The binder covered a helical surface, polar at one end and largely hydrophobic toward the other, on the lactose-specific IIA component of a PTS sugar transport system from Erysipelotrichaceae. All structures and binding effects here are model predictions, and experiments might show otherwise.

Target: MKKEDLQIVAFQMISYAGEAVAAYVEALKLFRAGQIEESRKKYELGNENLNLCHTKQMEVIVKESNGENVPYSLVMTHAQDHYSTAYNLQLLCKIFMDKED

Starting binder, an 85-residue minibinder: LLEHIKEFIRLAKNAPSNQLRYHRLNALHIVIVAFDGIEIDTIRNLIEAFEELKEDVEGDEPAQAKIRAIIAELEEKLEEEIASQ

Modelled complex:
């Protein structure tokens, strides 16, 4: 796998993770404002983008498991950090939205 | 708000790795930056909770740096809320 191809995947992951983070933040703001239906729609949009990000990460994992060499890329490390942050923001959203008081 | 954030602070404290703790702290930082109009008493309680977390994870310097940034954001929000009274 060429380093340029890996970096393209990394930028796609960063874009999807960024969209997921933005959607989750909006979901939380809407939830705080009492707009529960709109909040859930934004949460689902966040989930859609997070899944797209994960799918891009899986493209690299599949290539490596098929015997391709995957070069080191600082941009890909950064992209994985963005995914992990977005994933944990999803967990925080669930605590706010699913918790009964 | 306070109890929801404190639950996630406990998840960060008990994270199985320093890397996962950092990502959980990033999520907390994003939420705290994004929220406005937090009550003064809640801000103060959150600062105390993050100060306690800082002591609990003393050996994790990236976490220490992130927690300090979160506390700084909360202190700024506290000053703004006090000034608006």
């Amino acid at each position: 796998m060429k380093k340029e191809d890996l970096q393209i995947v990394a930028f796609q992951m960063i874009s999807y993770a960024g969209e997921a983070v933005a959607a989750y933040v909006e979901a939380l703001k809407l939830f705080r404002a009492g707009q529960i239906e709109e909040s859930r729609k934004k949460y689902e949009l966040g989930n859609e983008n997070l899944n797209l990000c994960h799918t891009k990460q899986m493209e690299v994992i599949v290539k490596e498991s098929n015997g391709e060499n995957v070069p080191y890329s600082l941009v890909m490390t950064h992209a994985q950090d963005h995914y992990s942050t977005a994933y944990n923001l999803q967990l925080l959203c669930k605590i706010f939205m699913d918790k009964e008081d | 708000l306070l109890e929801h954030i404190k639950e996630f602070i406990r998840l960060a404290k008990n994270a199985p790795s320093n890397q996962l703790r950092y990502h959980r702290l990033n999520a907390l930082h994003i939420v705290i930056v994004a929220f406005d109009g937090i009550e003064i008493d809640t801000i103060r309680n959150l600062i105390e909770a993050f100060e306690e977390l800082k002591e609990d994870v003393e050996g994790d310097e990236p976490a220490q740096a992130k927690i300090r940034a979160i506390i700084a954001e909360l202190e700024e929000k506290l000053e703004e809320e006090i000034a608006s009274q």

The binder's first helix lay against target L91, L92, I95, F96 and K99, while its second reached D81, S84, T85 and N88. Each design was made from the running best, initially this starting sequence. Changes always name binder residues.

The first design, I5W/I38S, pushed predicted binding downward. In helix 1, tryptophan rested on target F96 as isoleucine had, finding no new partner for its bulk. Loop position 38 only grazed target R32 with either side chain. The contacts did not explain the decline.

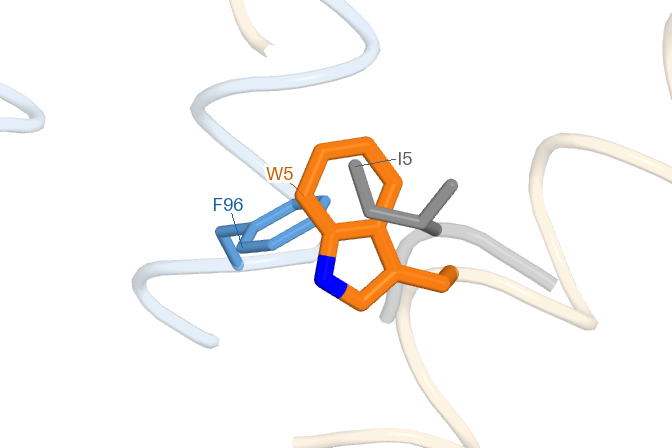
I5W beside target F96, with the old side chain gray, the new one orange and target residues blue. Throughout, dashed lines are the polar contacts of just the one model drawn; the text follows the consensus of the predictions, so the two can differ.

Against the running best, H4F/H23N lowered predicted affinity. Phenylalanine in helix 1 kept target F96 and K99 but traded I95 for E100. Asparagine in helix 2 hydrogen-bonded to target S84 and left D81, which gained a hydrogen bond from binder Q19. Either change could have been responsible.

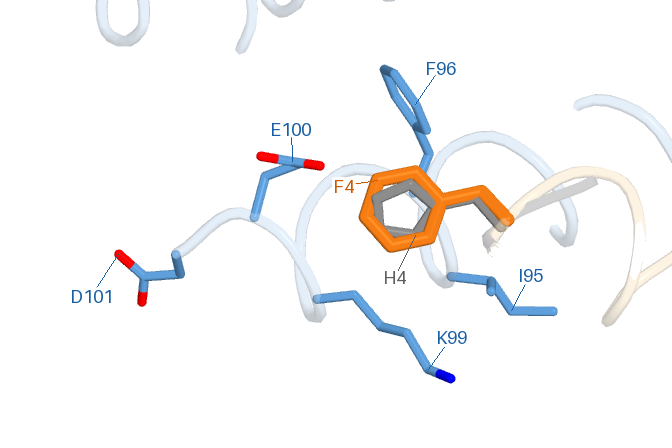
H4F with target I95, F96, K99, E100 and D101.

F8I versus the running best gave the predicted advantage to the running best. From helix 1, the phenylalanine ring had spanned target N88, L91, L92 and I95. Isoleucine kept L92 and I95 and added F96, but seemed too short to cover the rest.

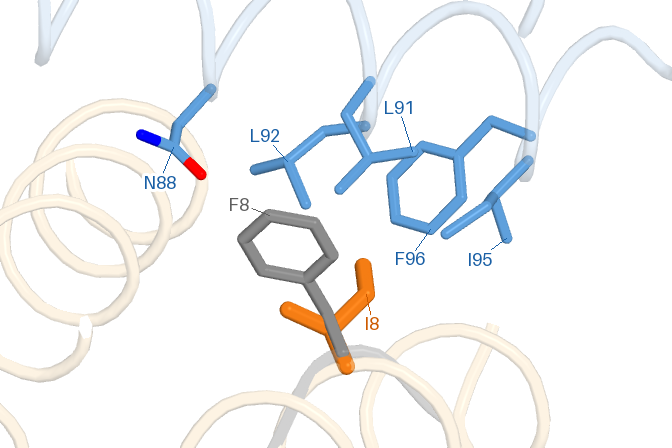
F8I with target N88, L91, L92, I95 and F96.

For F8L, the model expected binding to fall. Leucine also missed target N88 and L91, and binder H4 and E7 came away from target I95. Despite some new packing by helix 2, hydrophobicity alone apparently could not replace the broad ring.

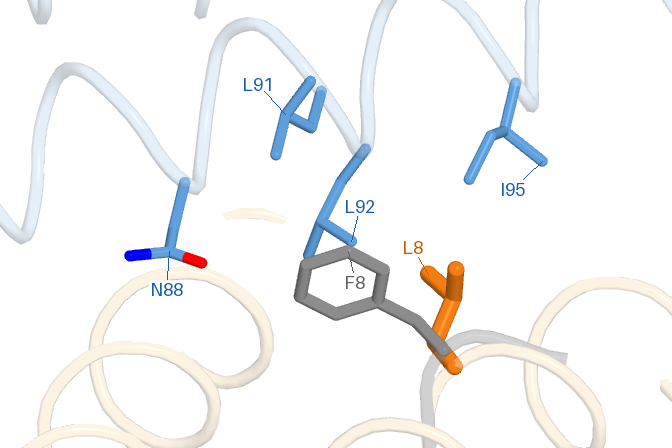
F8L with target N88, L91, L92 and I95.

Once L1Q/F8Q was in the sequence, predicted affinity was lower. Glutamine at the binder's N-terminus still touched target F96, but Q8 retained only L92, and binder R24 lost its hydrogen bond to target N88. A polar amide probably suited this greasy patch poorly, though its effect was not isolated.

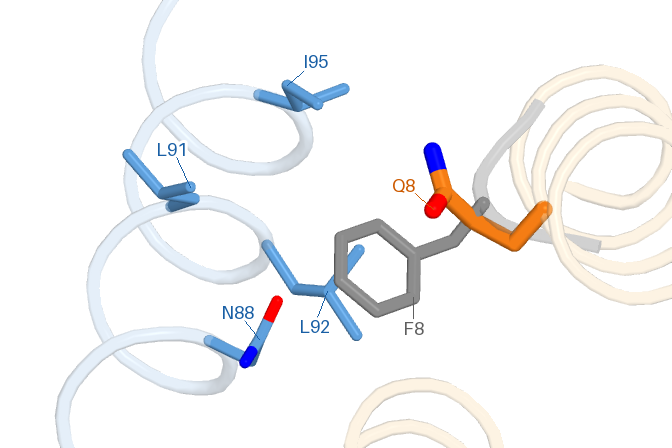
F8Q with target N88, L91, L92 and I95.

Basically, L1M/E7I pushed predicted binding sharply upward, and this design became the running best. Methionine lay against target R32, whereas leucine had touched F96. In helix 1, isoleucine gave up glutamate's salt bridge to target K99 and packed against both I95 and K99. Lysine's long hydrocarbon stem can accommodate a nonpolar neighbor, which may have helped, but the credit belonged to the pair.

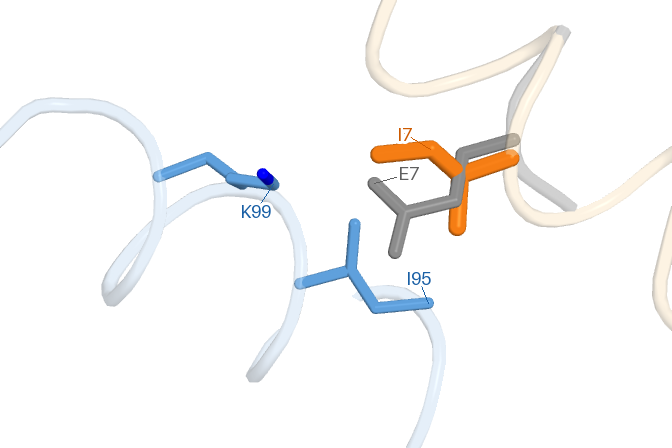
E7I with target I95 and K99.

With the new running best as the baseline, R24Y greatly lowered predicted affinity. Arginine in helix 2 had both packed against target N88 and hydrogen-bonded to it. With tyrosine, the model could not place the binder reliably, so there were no trustworthy new contacts to interpret.

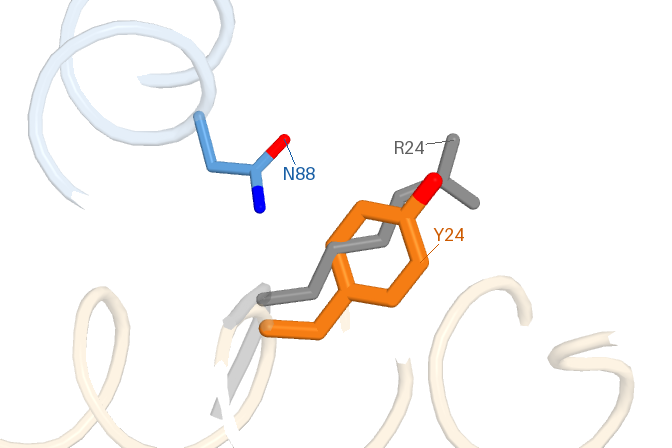
R24Y with target N88.

Between A27G and the running best, the predicted advantage went heavily to the running best. Alanine's methyl group had nestled against target N88 and L89, while glycine merely brushed L89 and L92. Removing the methyl probably left a gap, and glycine's flexibility may also have loosened helix 2.

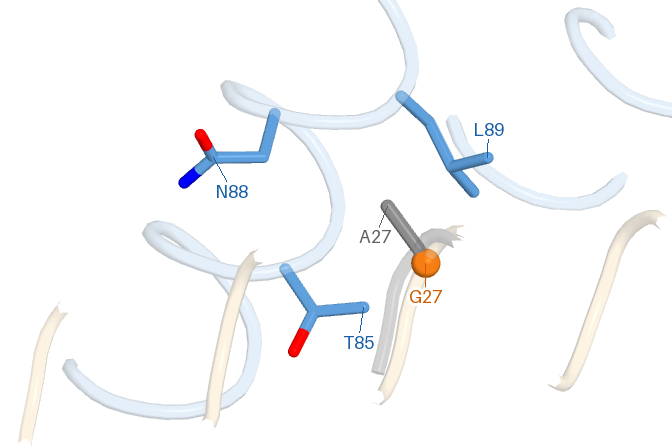
A27G with target T85, N88 and L89.

For H4P, the model expected binding to rise, and the change joined M1 and I7 in the running best. Proline kept histidine's contacts with target I95, F96 and K99 and added E100. Binder L28 also reached target L92, and binder V31 reached F96. Proline is often tolerated in a helix's first turn, and its compact ring may have let the surfaces settle together.

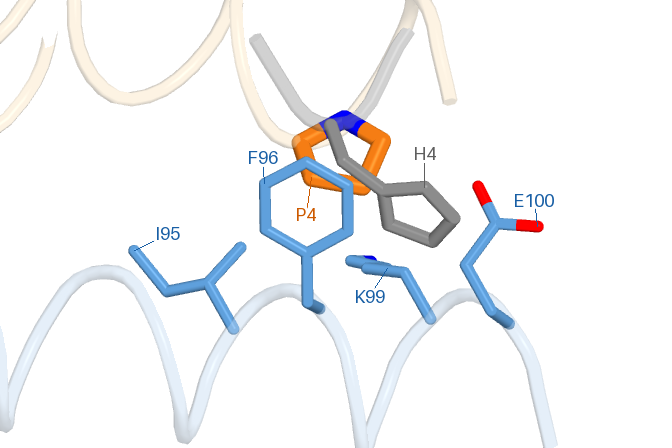
H4P with target I95, F96, K99 and E100.

With P4W/H23T in place, predicted affinity was much lower. Tryptophan touched target L92 and F96 but lost I95, K99 and E100, while T23 kept only S84. Binder M1, I5 and V31 all left target F96, suggesting that the large ring had crowded its neighbors away.

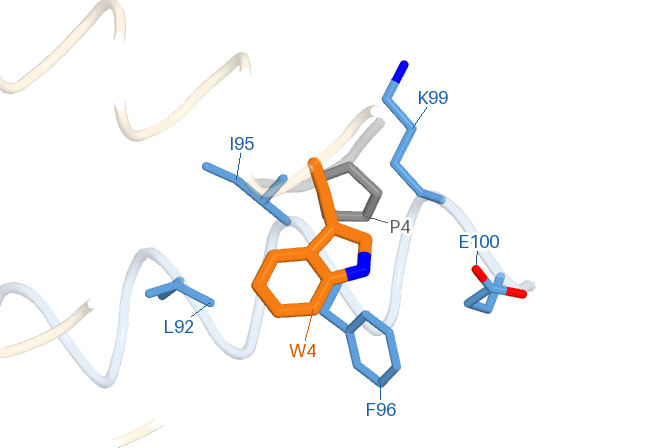
P4W with target L92, I95, F96, K99 and E100.

M1L/I30Y nudged no part of the binder away from the site, yet pushed predicted binding downward.Individual contacts did shift. In the running best, M1 now lay on target F96 and made a backbone hydrogen bond to E100, whereas leucine touched R32. Binder I7 also lost target K99. In helix 2, tyrosine extended position 30's reach from target V21 to V25 and T85, but wider coverage did not rescue the pair.

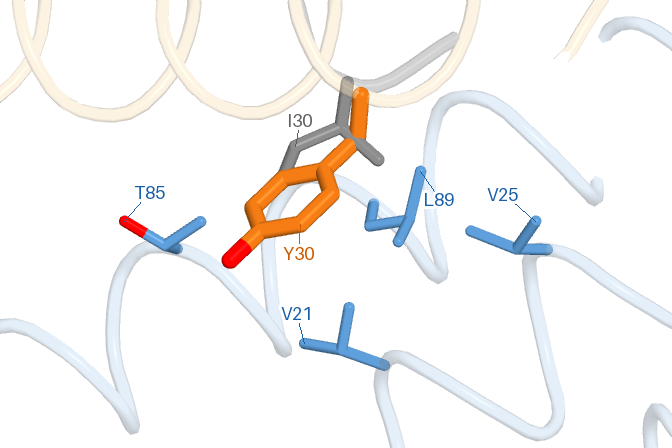
I30Y with target V21, V25, T85 and L89.

Relative to the running best, M1H/N26H lowered predicted affinity steeply. H1 found no stable partner, binder I7 left target K99, and binder V31 left F96. In helix 2, H26 preserved asparagine's packing and hydrogen bond with target T85. New polar links, from binder H23 to T85 and binder K66 to target D81, did not compensate. The trouble plausibly lay at the N-terminus, though neither change was tested alone.

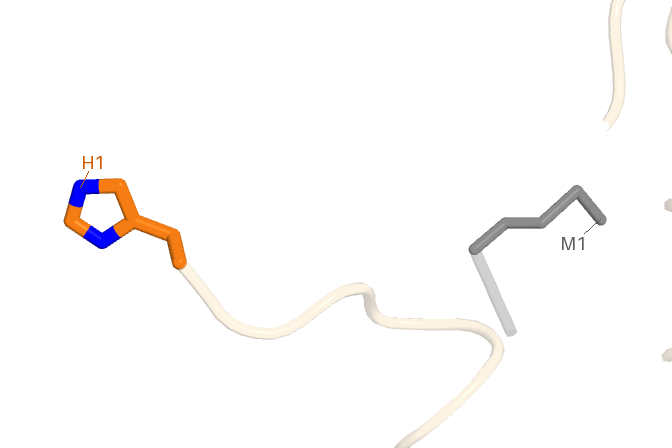
M1H, with the old binder laid onto the new pose and no target residue near enough to draw.

P4I/I5F versus the running best left the predicted advantage with the running best. Both new side chains touched the same target residues as their predecessors, but binder I7 lost target I95 and binder V31 lost F96. Added bulk may again have disturbed the neighboring packing.

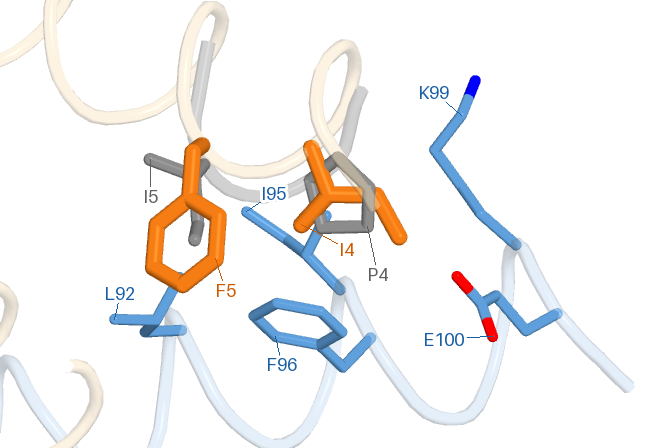
P4I/I5F with target L92, I95, F96, K99 and E100.

For Q19K, the model expected binding to hold about level, and the running best stayed. Lysine in helix 2 only skimmed target D81, as glutamine had. The opposite charges formed no salt bridge, perhaps because this position sat too far out on the rim.

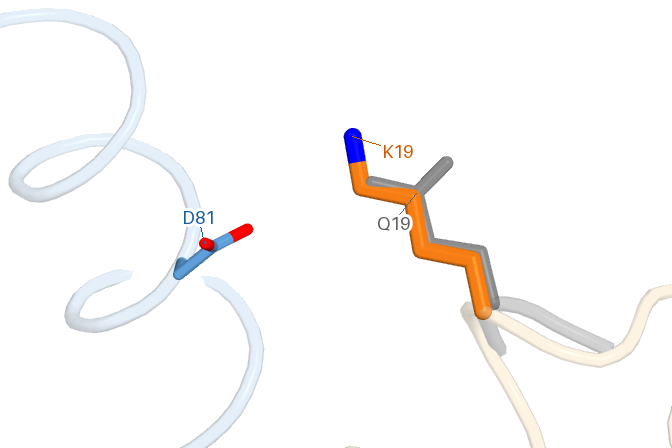
Q19K with target D81.

Once R24L was introduced, predicted affinity was lower. Leucine still packed against target N88, but its side chain could not hydrogen-bond, and a new contact between binder I30 and target L89 did not make up the difference. Alongside the tyrosine result, this suggested that arginine's flexible reach and polar tip both mattered.

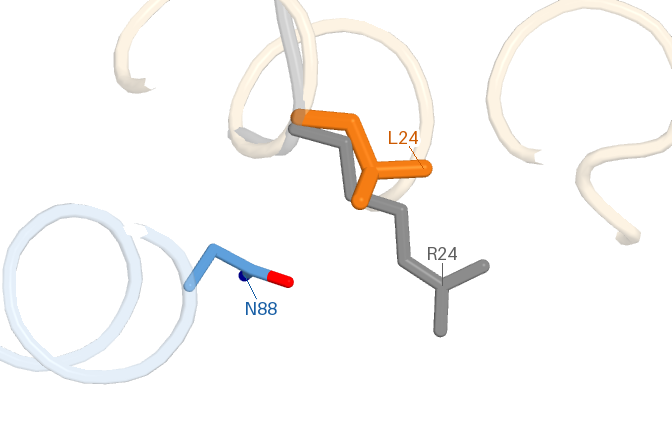
R24L with target N88.

Basically, H23T moved predicted binding almost nowhere, and it was not carried forward. Threonine kept target D81 and S84, added T85, and hydrogen-bonded to S84 and N88, while binder L28 lost target L92. Such bonds may gain little where they replace bonds to water. This neutral result also pointed to tryptophan as the likely source of the earlier P4W/H23T loss.

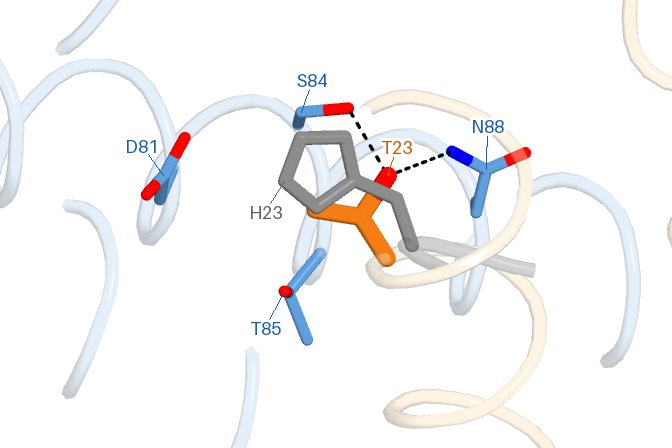
H23T with target D81, S84, T85 and N88.

The best design overall carried L1M/H4P/E7I. It had a confidently modelled interface and was predicted to bind far better than the start.

Final binder: MLEPIKIFIRLAKNAPSNQLRYHRLNALHIVIVAFDGIEIDTIRNLIEAFEELKEDVEGDEPAQAKIRAIIAELEEKLEEEIASQ

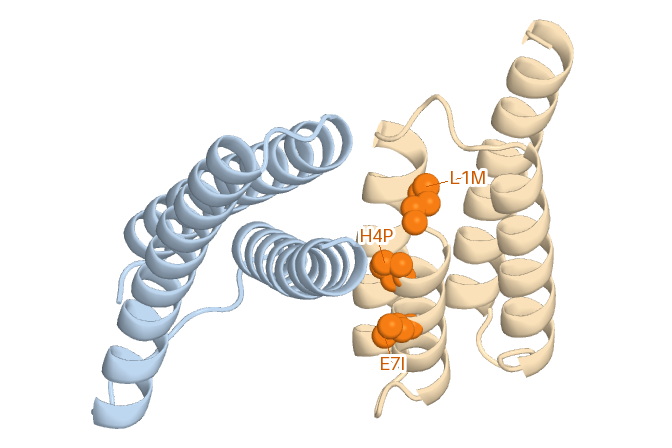
The whole final complex, with the target pale blue, the binder pale orange and side chains that differ from the start as orange spheres.

On this target, the predictions favored close nonpolar packing around L92, I95 and F96. In the binder, that meant a broad aromatic ring at position 8, a compact proline at 4, and methionine at 1 together with isoleucine at 7. Binder I5, V31 and F35 completed the cover over target F96. Along helix 2, the predictions favored arginine at 24 to hydrogen-bond with target N88, and alanine at 27 to fit against N88 and L89. Binder N26 supplied a hydrogen bond to target T85, while positions 19 and 23 tolerated lysine and threonine, respectively, without gain.

The predictions argued against smaller or polar side chains at 8, glycine at 27, and leucine or tyrosine at 24. Designs with bulkier residues at 4, 5 or 30, or with M1 replaced, also fared worse, although those changes always came in pairs. Extra contacts were no guarantee of better predicted binding, especially when neighboring packing was lost.